Shaping a minibinder against a Bdellovibrio DUF4156 protein

We begin with a 68-residue minibinder, four strands and a helix, set edge-on against a DUF4156 domain-containing protein from Bdellovibrio. Every structure and binding effect here is predicted by computer, and none is measured in a laboratory.

The target: MKALVSALLISFVSFSASARSIIPVNTFKDASLNVCPKDIVGCAHTINLDGKKTALAVDEDSRAAEQTINTLIGNAQFHKMKQTAPFTVKGYYTVRGVFPNPTVKRTVFVVLEVSDVKLAR

The starting binder: METLRSFTINDHTFSLLRQHDPETGTSFYLIKIRDKNGRIQAVGGEMDSREEAERELEALREEAEAAQ

The binder's fourth strand and the loop after it pair with the target's backbone: Gln41 with Val25, Val43 with Ile23, and Gly45 with Ser21. Next door, binder Glu46 meets target Tyr92, Thr94 and Arg96. An acidic target loop, Asp59 to Asp61, takes salt bridges from binder Lys32 and Arg34 and hydrogen bonds from Met1, Gln19 and His20. Binder Phe14 and Leu60 rest on target Phe12.

Each step is compared with the parent sequence, the best design up to that point. Substitutions always refer to the binder.

We start with M1K+L17T+Q19D, which is predicted to bind far worse. The model cannot place this variant reliably. All three positions face the target's acidic loop, and Asp19 replaces a hydrogen-bond partner of Asp59 with a like charge. Repulsion is plausible, though the substitutions cannot be separated.

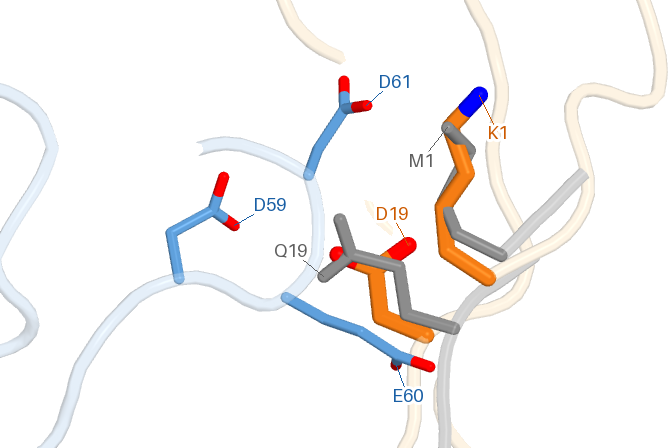
M1K and Q19D beside target Asp59, Glu60 and Asp61, with old side chains gray, new ones orange and target residues blue. These views use one predicted model apiece and draw its polar contacts as dashes; only those that persist from model to model count as bonds in the text.

Next, I33L+Q41E+E46D is far inferior by the score. No dependable complex emerges. In the parent, Ile33 grazes target Phe12 and Ile22, Gln41 pairs with Val25, and Glu46 bridges to Arg96. A charge at 41 may sit badly beside valine, but any of the three could be responsible.

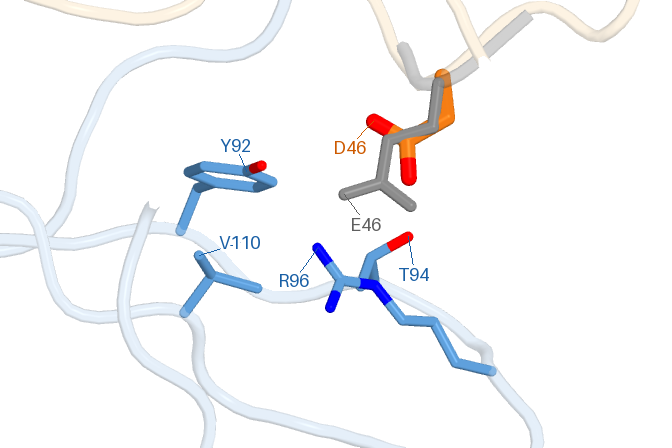
E46D, laid onto the parent's pose, near target Tyr92, Thr94 and Arg96.

F28Y+L30A, on the third strand, is predicted to be strongly deleterious, and its docking is uncertain. Phe28 only brushes target Arg96, as Leu30 does Asp59 and Tyr92. Such light contacts explain little; perhaps alanine leaves a gap in the binder's own packing.

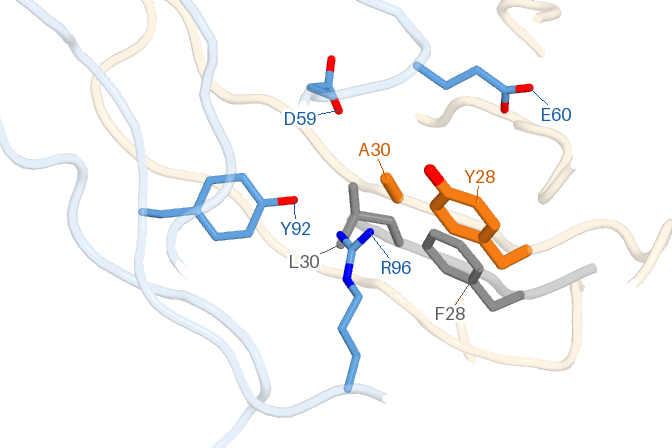
F28Y and L30A with target Asp59, Glu60, Tyr92 and Arg96.

With F28E+V43L+G44N, predicted binding is again far worse, and no arrangement is convincing. Besides losing the ring near target Arg96, this variant alters Val43, which pairs with Ile23 and lies against Tyr92, and the adjacent glycine. Leucine favors strands less than valine does, which might unsettle the pairing.

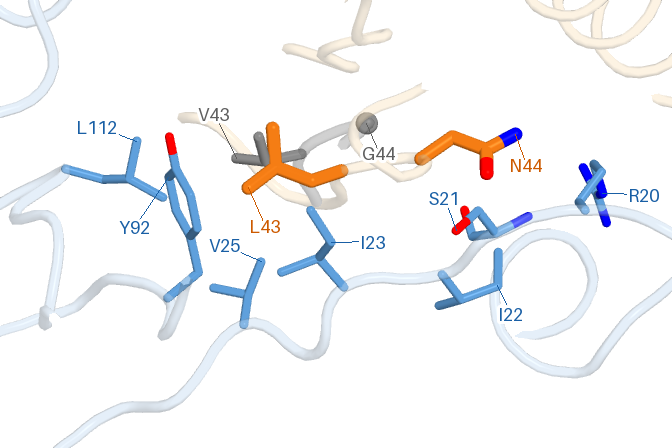
V43L and G44N near target Ser21, Ile22, Ile23 and Tyr92.

Q41L+G45P is predicted to bind far better and becomes the parent sequence. Leu41 keeps the backbone pairing with target Val25 while offering a nonpolar side chain. Pro45, which has no amide hydrogen, trades glycine's backbone bonding to Ser21 for packing against it. Binder Leu30 settles onto Tyr92, and Ile40 loses its hydrogen bond to Lys90. A greasier edge or a stiffer loop could account for the gain.

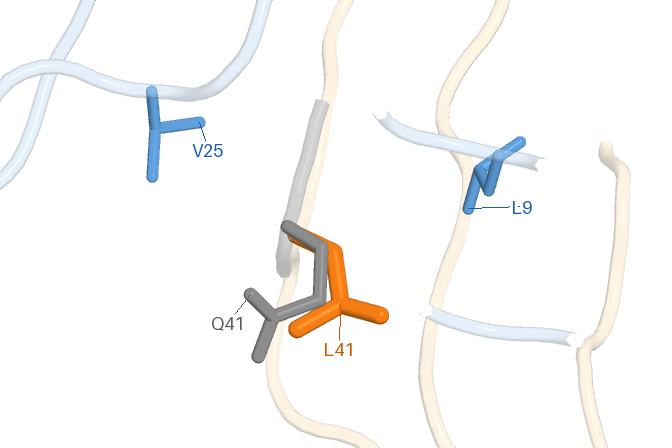
Q41L beside target Leu9 and Val25.

On this new parent, M1Y+E56G is predicted to be highly deleterious, leaving the binder's position unresolved. Met1 had nestled against target Glu60 and Asp61, and helical Glu56 had hydrogen-bonded to Ser21. Tyrosine may fit poorly, or glycine may loosen the helix.

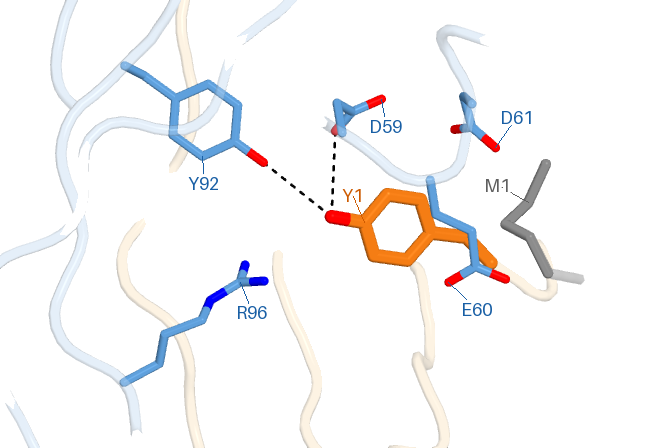
M1Y near target Asp59, Glu60 and Asp61.

L17K+G44T is superior by the score, and we carry both forward. Where leucine hardly reached target Asp61, Lys17 forms a salt bridge, a natural match for an acidic loop. Thr44 only skims Ser21 through Ile23, but its neighbors Val43 and Pro45 now press on Ile23. Binder Met1 gains a backbone hydrogen bond to Asp61, while Gln19 and His20 lose their hydrogen bonds to that loop. We cannot divide the credit between the two substitutions.

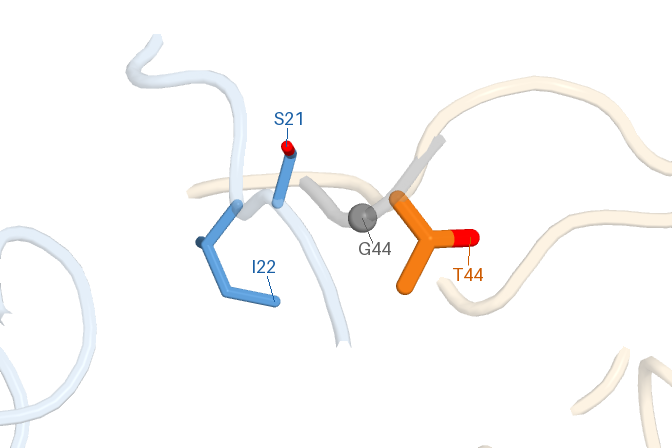
G44T next to target Ser21 and Ile22.

E56A+A67G is predicted to be neutral, so the parent stays. Glu56, by now salt-bridged to target Arg20, gives up that contact, and position 67 lets go of Leu8. Apparently neither helix contact carries much weight.

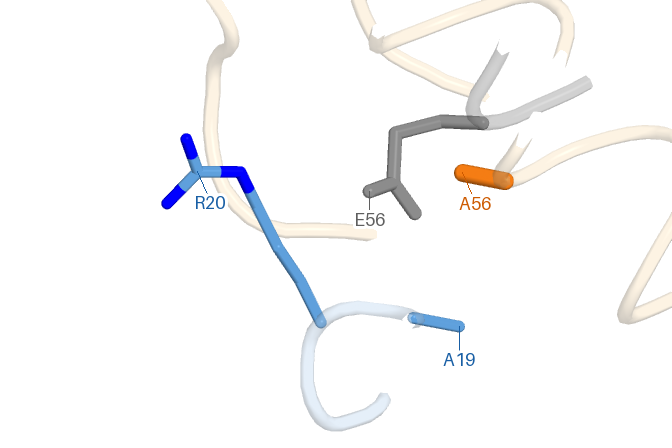
E56A near target Ala19 and Arg20.

Back on the third strand, F28H+L30V is predicted to bind worse. Phe28 had lain against target Arg96 and Leu30 had lightly touched Tyr92; neither replacement holds a lasting contact. Binder Met1 and Gln19 also lose contacts with Glu60. The larger nonpolar side chains seem to fill this space better.

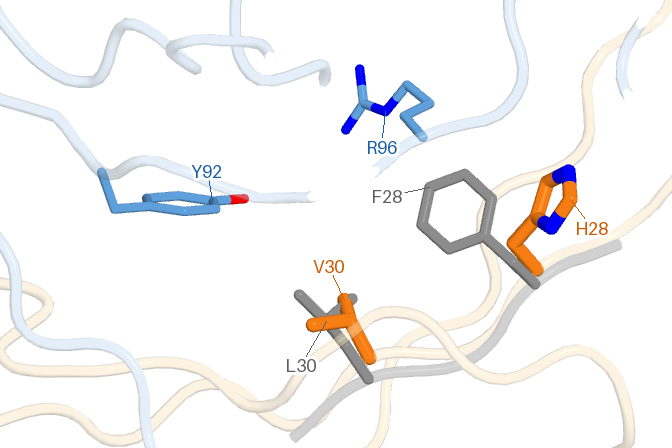
F28H and L30V facing target Tyr92 and Arg96.

Q19Y+A42V comes out far inferior by the score, with no trustworthy placement. Gln19 had rested on target Glu60, and Ala42 lies in the paired strand, just short of Ile22 through Val25. Both replacements are bulkier, so crowding at either site is a reasonable guess.

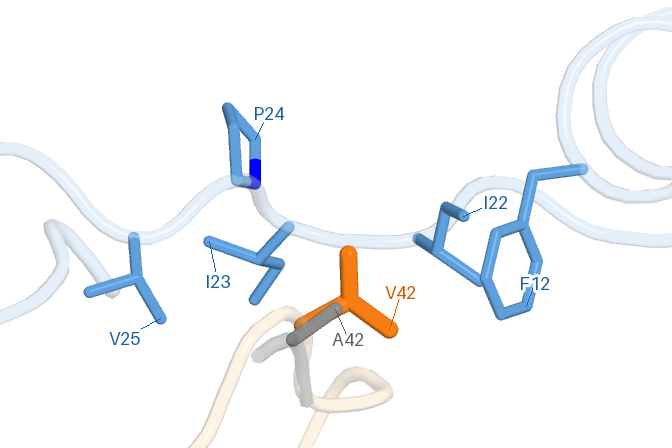
A42V alongside target Phe12 and Ile22 through Val25.

For N10H+E56Y, predicted binding is about the same. The loop residue at 10 swaps a glancing contact with target Val5 for one with Leu4. Tyr56 still leans on Arg20, without the salt bridge, and binder Leu60 picks up Leu8. We keep the parent.

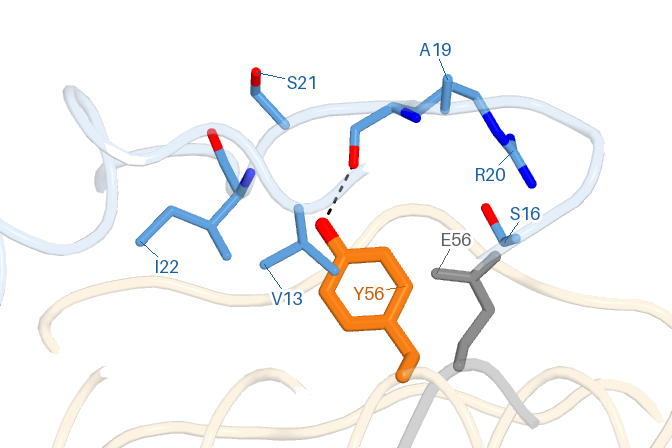
E56Y near target Ser16, Ala19 and Arg20.

L41M+E63F is likewise predicted to be neutral and is set aside. Met41 preserves the pairing with target Val25 and reaches Val5. Phe63 drops glutamate's salt bridge to Arg20 and spreads over Ala7, Leu8, Ser11 and Phe12, while binder Glu52 takes up Arg20. The extra nonpolar contact brings no clear benefit.

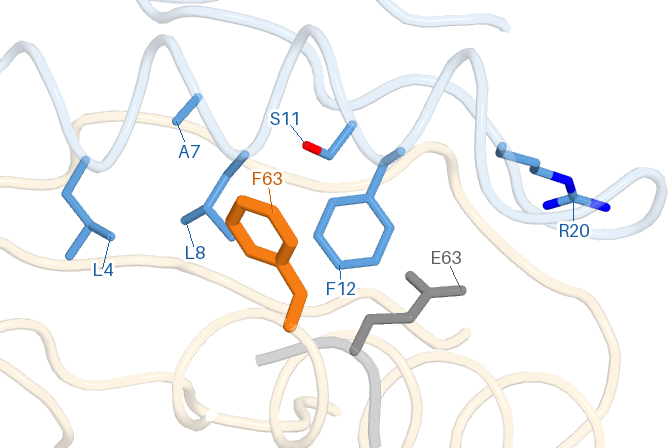
E63F against target Ala7, Leu8, Ser11 and Phe12.

Q19D+L60Y is predicted to bind far worse, and the model finds no secure fit. Leu60 had only grazed target Ile22, and tyrosine may be too large there. More suggestively, aspartate at 19, beside target Glu60, again accompanies a steep drop, as repulsion would lead us to expect.

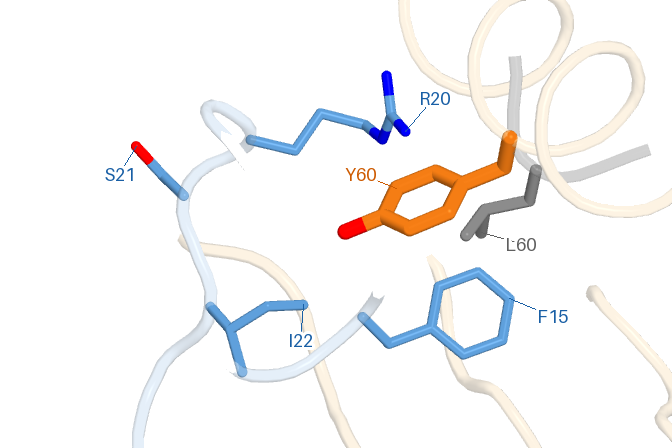
L60Y near target Phe15, Arg20, Ser21 and Ile22.

L41M+P45W+E46Y is predicted to be strongly deleterious. Yet Met41 adds contacts with target Val5 and Leu9, and Trp45 restores backbone bonding to Ser21 and extends to Thr94 and Val95. Tyr46, however, forfeits the salt bridge to Arg96, and binder Met1 loses its hydrogen bond to Glu60. Since Met41 was tolerated earlier, suspicion falls on losing the proline, the acid, or both.

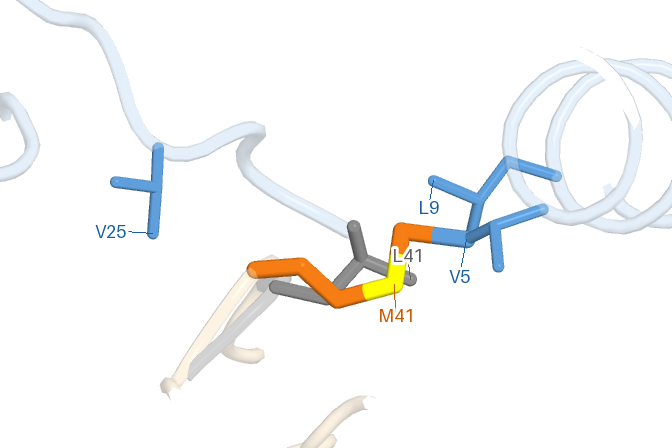
L41M beside target Val5, Leu9 and Val25.

Q19N+E56Q is about level by the score, so it is not kept. Asn19 lies against target Glu60 as glutamine did, suggesting that a modest, uncharged amide suits this spot. Gln56 sheds the salt bridge to Arg20, another sign that this bridge is dispensable.

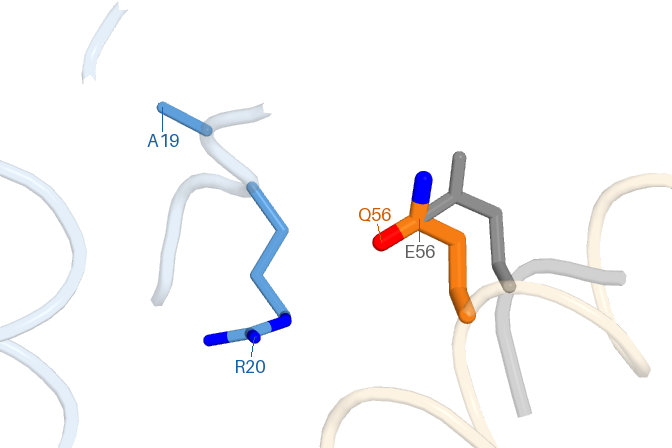
E56Q close to target Ala19 and Arg20.

R39N+I40V+E46D is predicted to be beneficial and becomes the parent sequence. Arg39 had bridged to target Glu113 but also sat near the like charge of Lys90; Asn39 removes both interactions. Val40 keeps isoleucine's contact with Leu112 and adds Val25. Asp46 retains the salt bridge to Arg96, so E46D, seen earlier in a much poorer variant, is acceptable in this setting. Less repulsion and snugger packing may both contribute.

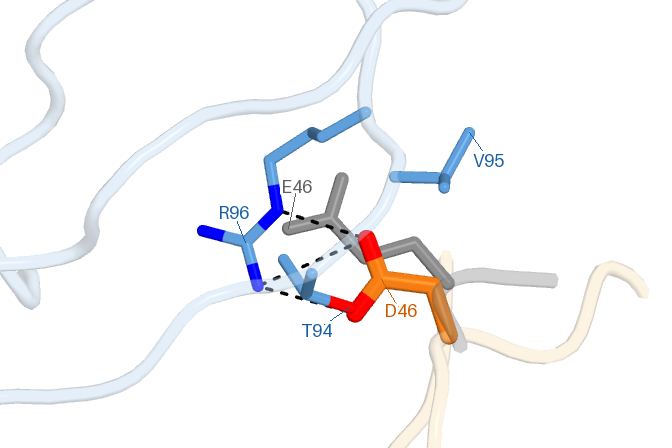
E46D with target Thr94, Val95 and Arg96.

K32R+T44F+E56T is predicted to bind far worse. Arg32 keeps lysine's salt bridges to target Asp59 and Asp61, and Thr56 merely brushes Phe12. Phe44 pushes in among Phe12, Arg20, Ser21 and Ile22, while binder Val43 loses its packing on Ile23 and Pro45 on Ser21. We might infer that the ring disturbs the close fit along this edge.

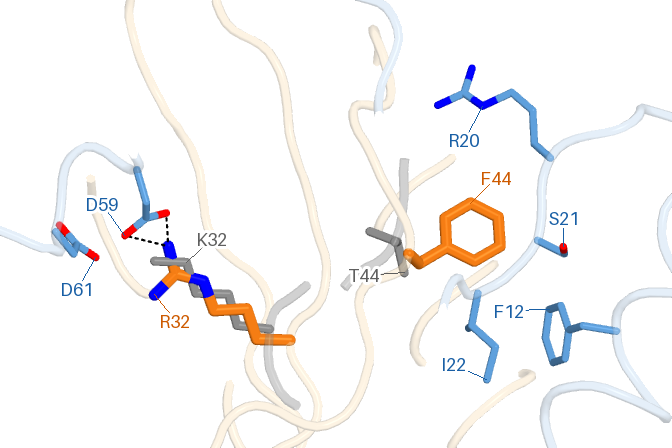
T44F and K32R with target Phe12, Arg20 to Ile22, Asp59 and Asp61.

I9W+E56A+A64M is predicted to be neutral and leaves the parent in place. On the first strand, Trp9 grazes target Leu4 instead of Met1. Position 56 has no lasting contact before or after, and position 64 shifts from Leu4 to Leu8. Added bulk near the target's N-terminal helix again gains little.

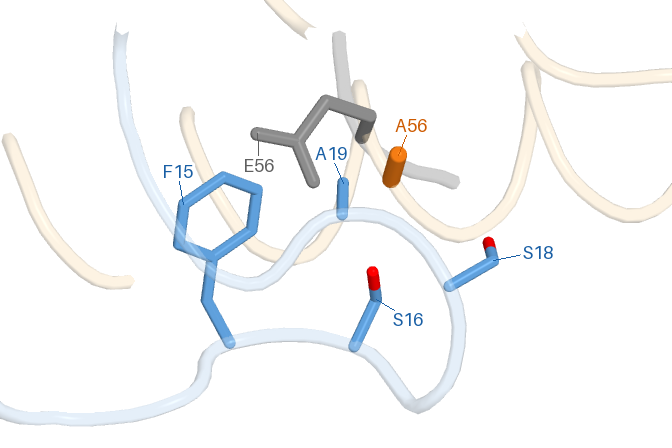
E56A near target Phe15, Ser16, Ser18 and Ala19.

The best design overall therefore carries L17K+R39N+I40V+Q41L+G44T+G45P+E46D. It is predicted to bind far better than the starting design, with a confidently modelled interface.

Its sequence: METLRSFTINDHTFSLKRQHDPETGTSFYLIKIRDKNGNVLAVTPDMDSREEAERELEALREEAEAAQ

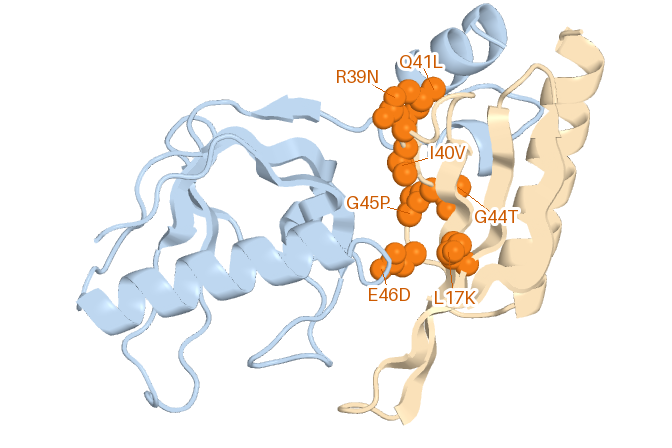
The whole final complex, with the target pale blue, the binder pale orange and side chains that differ from the start as orange spheres.

So what does this target want? The predictions favor a nonpolar strand edge, with binder Leu41 and Val43 paired to target Val25 and Ile23, and Val40 against Val25 and Leu112. Around these they favor compact residues: alanine at 42, threonine at 44 and proline at 45, followed by an acid at 46 for target Arg96. Binder Phe28 and Leu30 are best kept large and nonpolar, and a neutral residue at 39 seems to suit target Lys90. Toward the acidic loop, the favored pattern is lysine at binder positions 17 and 32, an uncharged amide at 19, and Met1 left in place.

The predictions argue against an acid at 19, aromatic bulk at 44 to 46, and glycine at helical position 56, although that position otherwise tolerates a good deal. Extra contacts with the target's N-terminal helix earn little. Because every substitution came with others, these preferences are inferences from combinations, and whether any of these designs really binds remains unknown.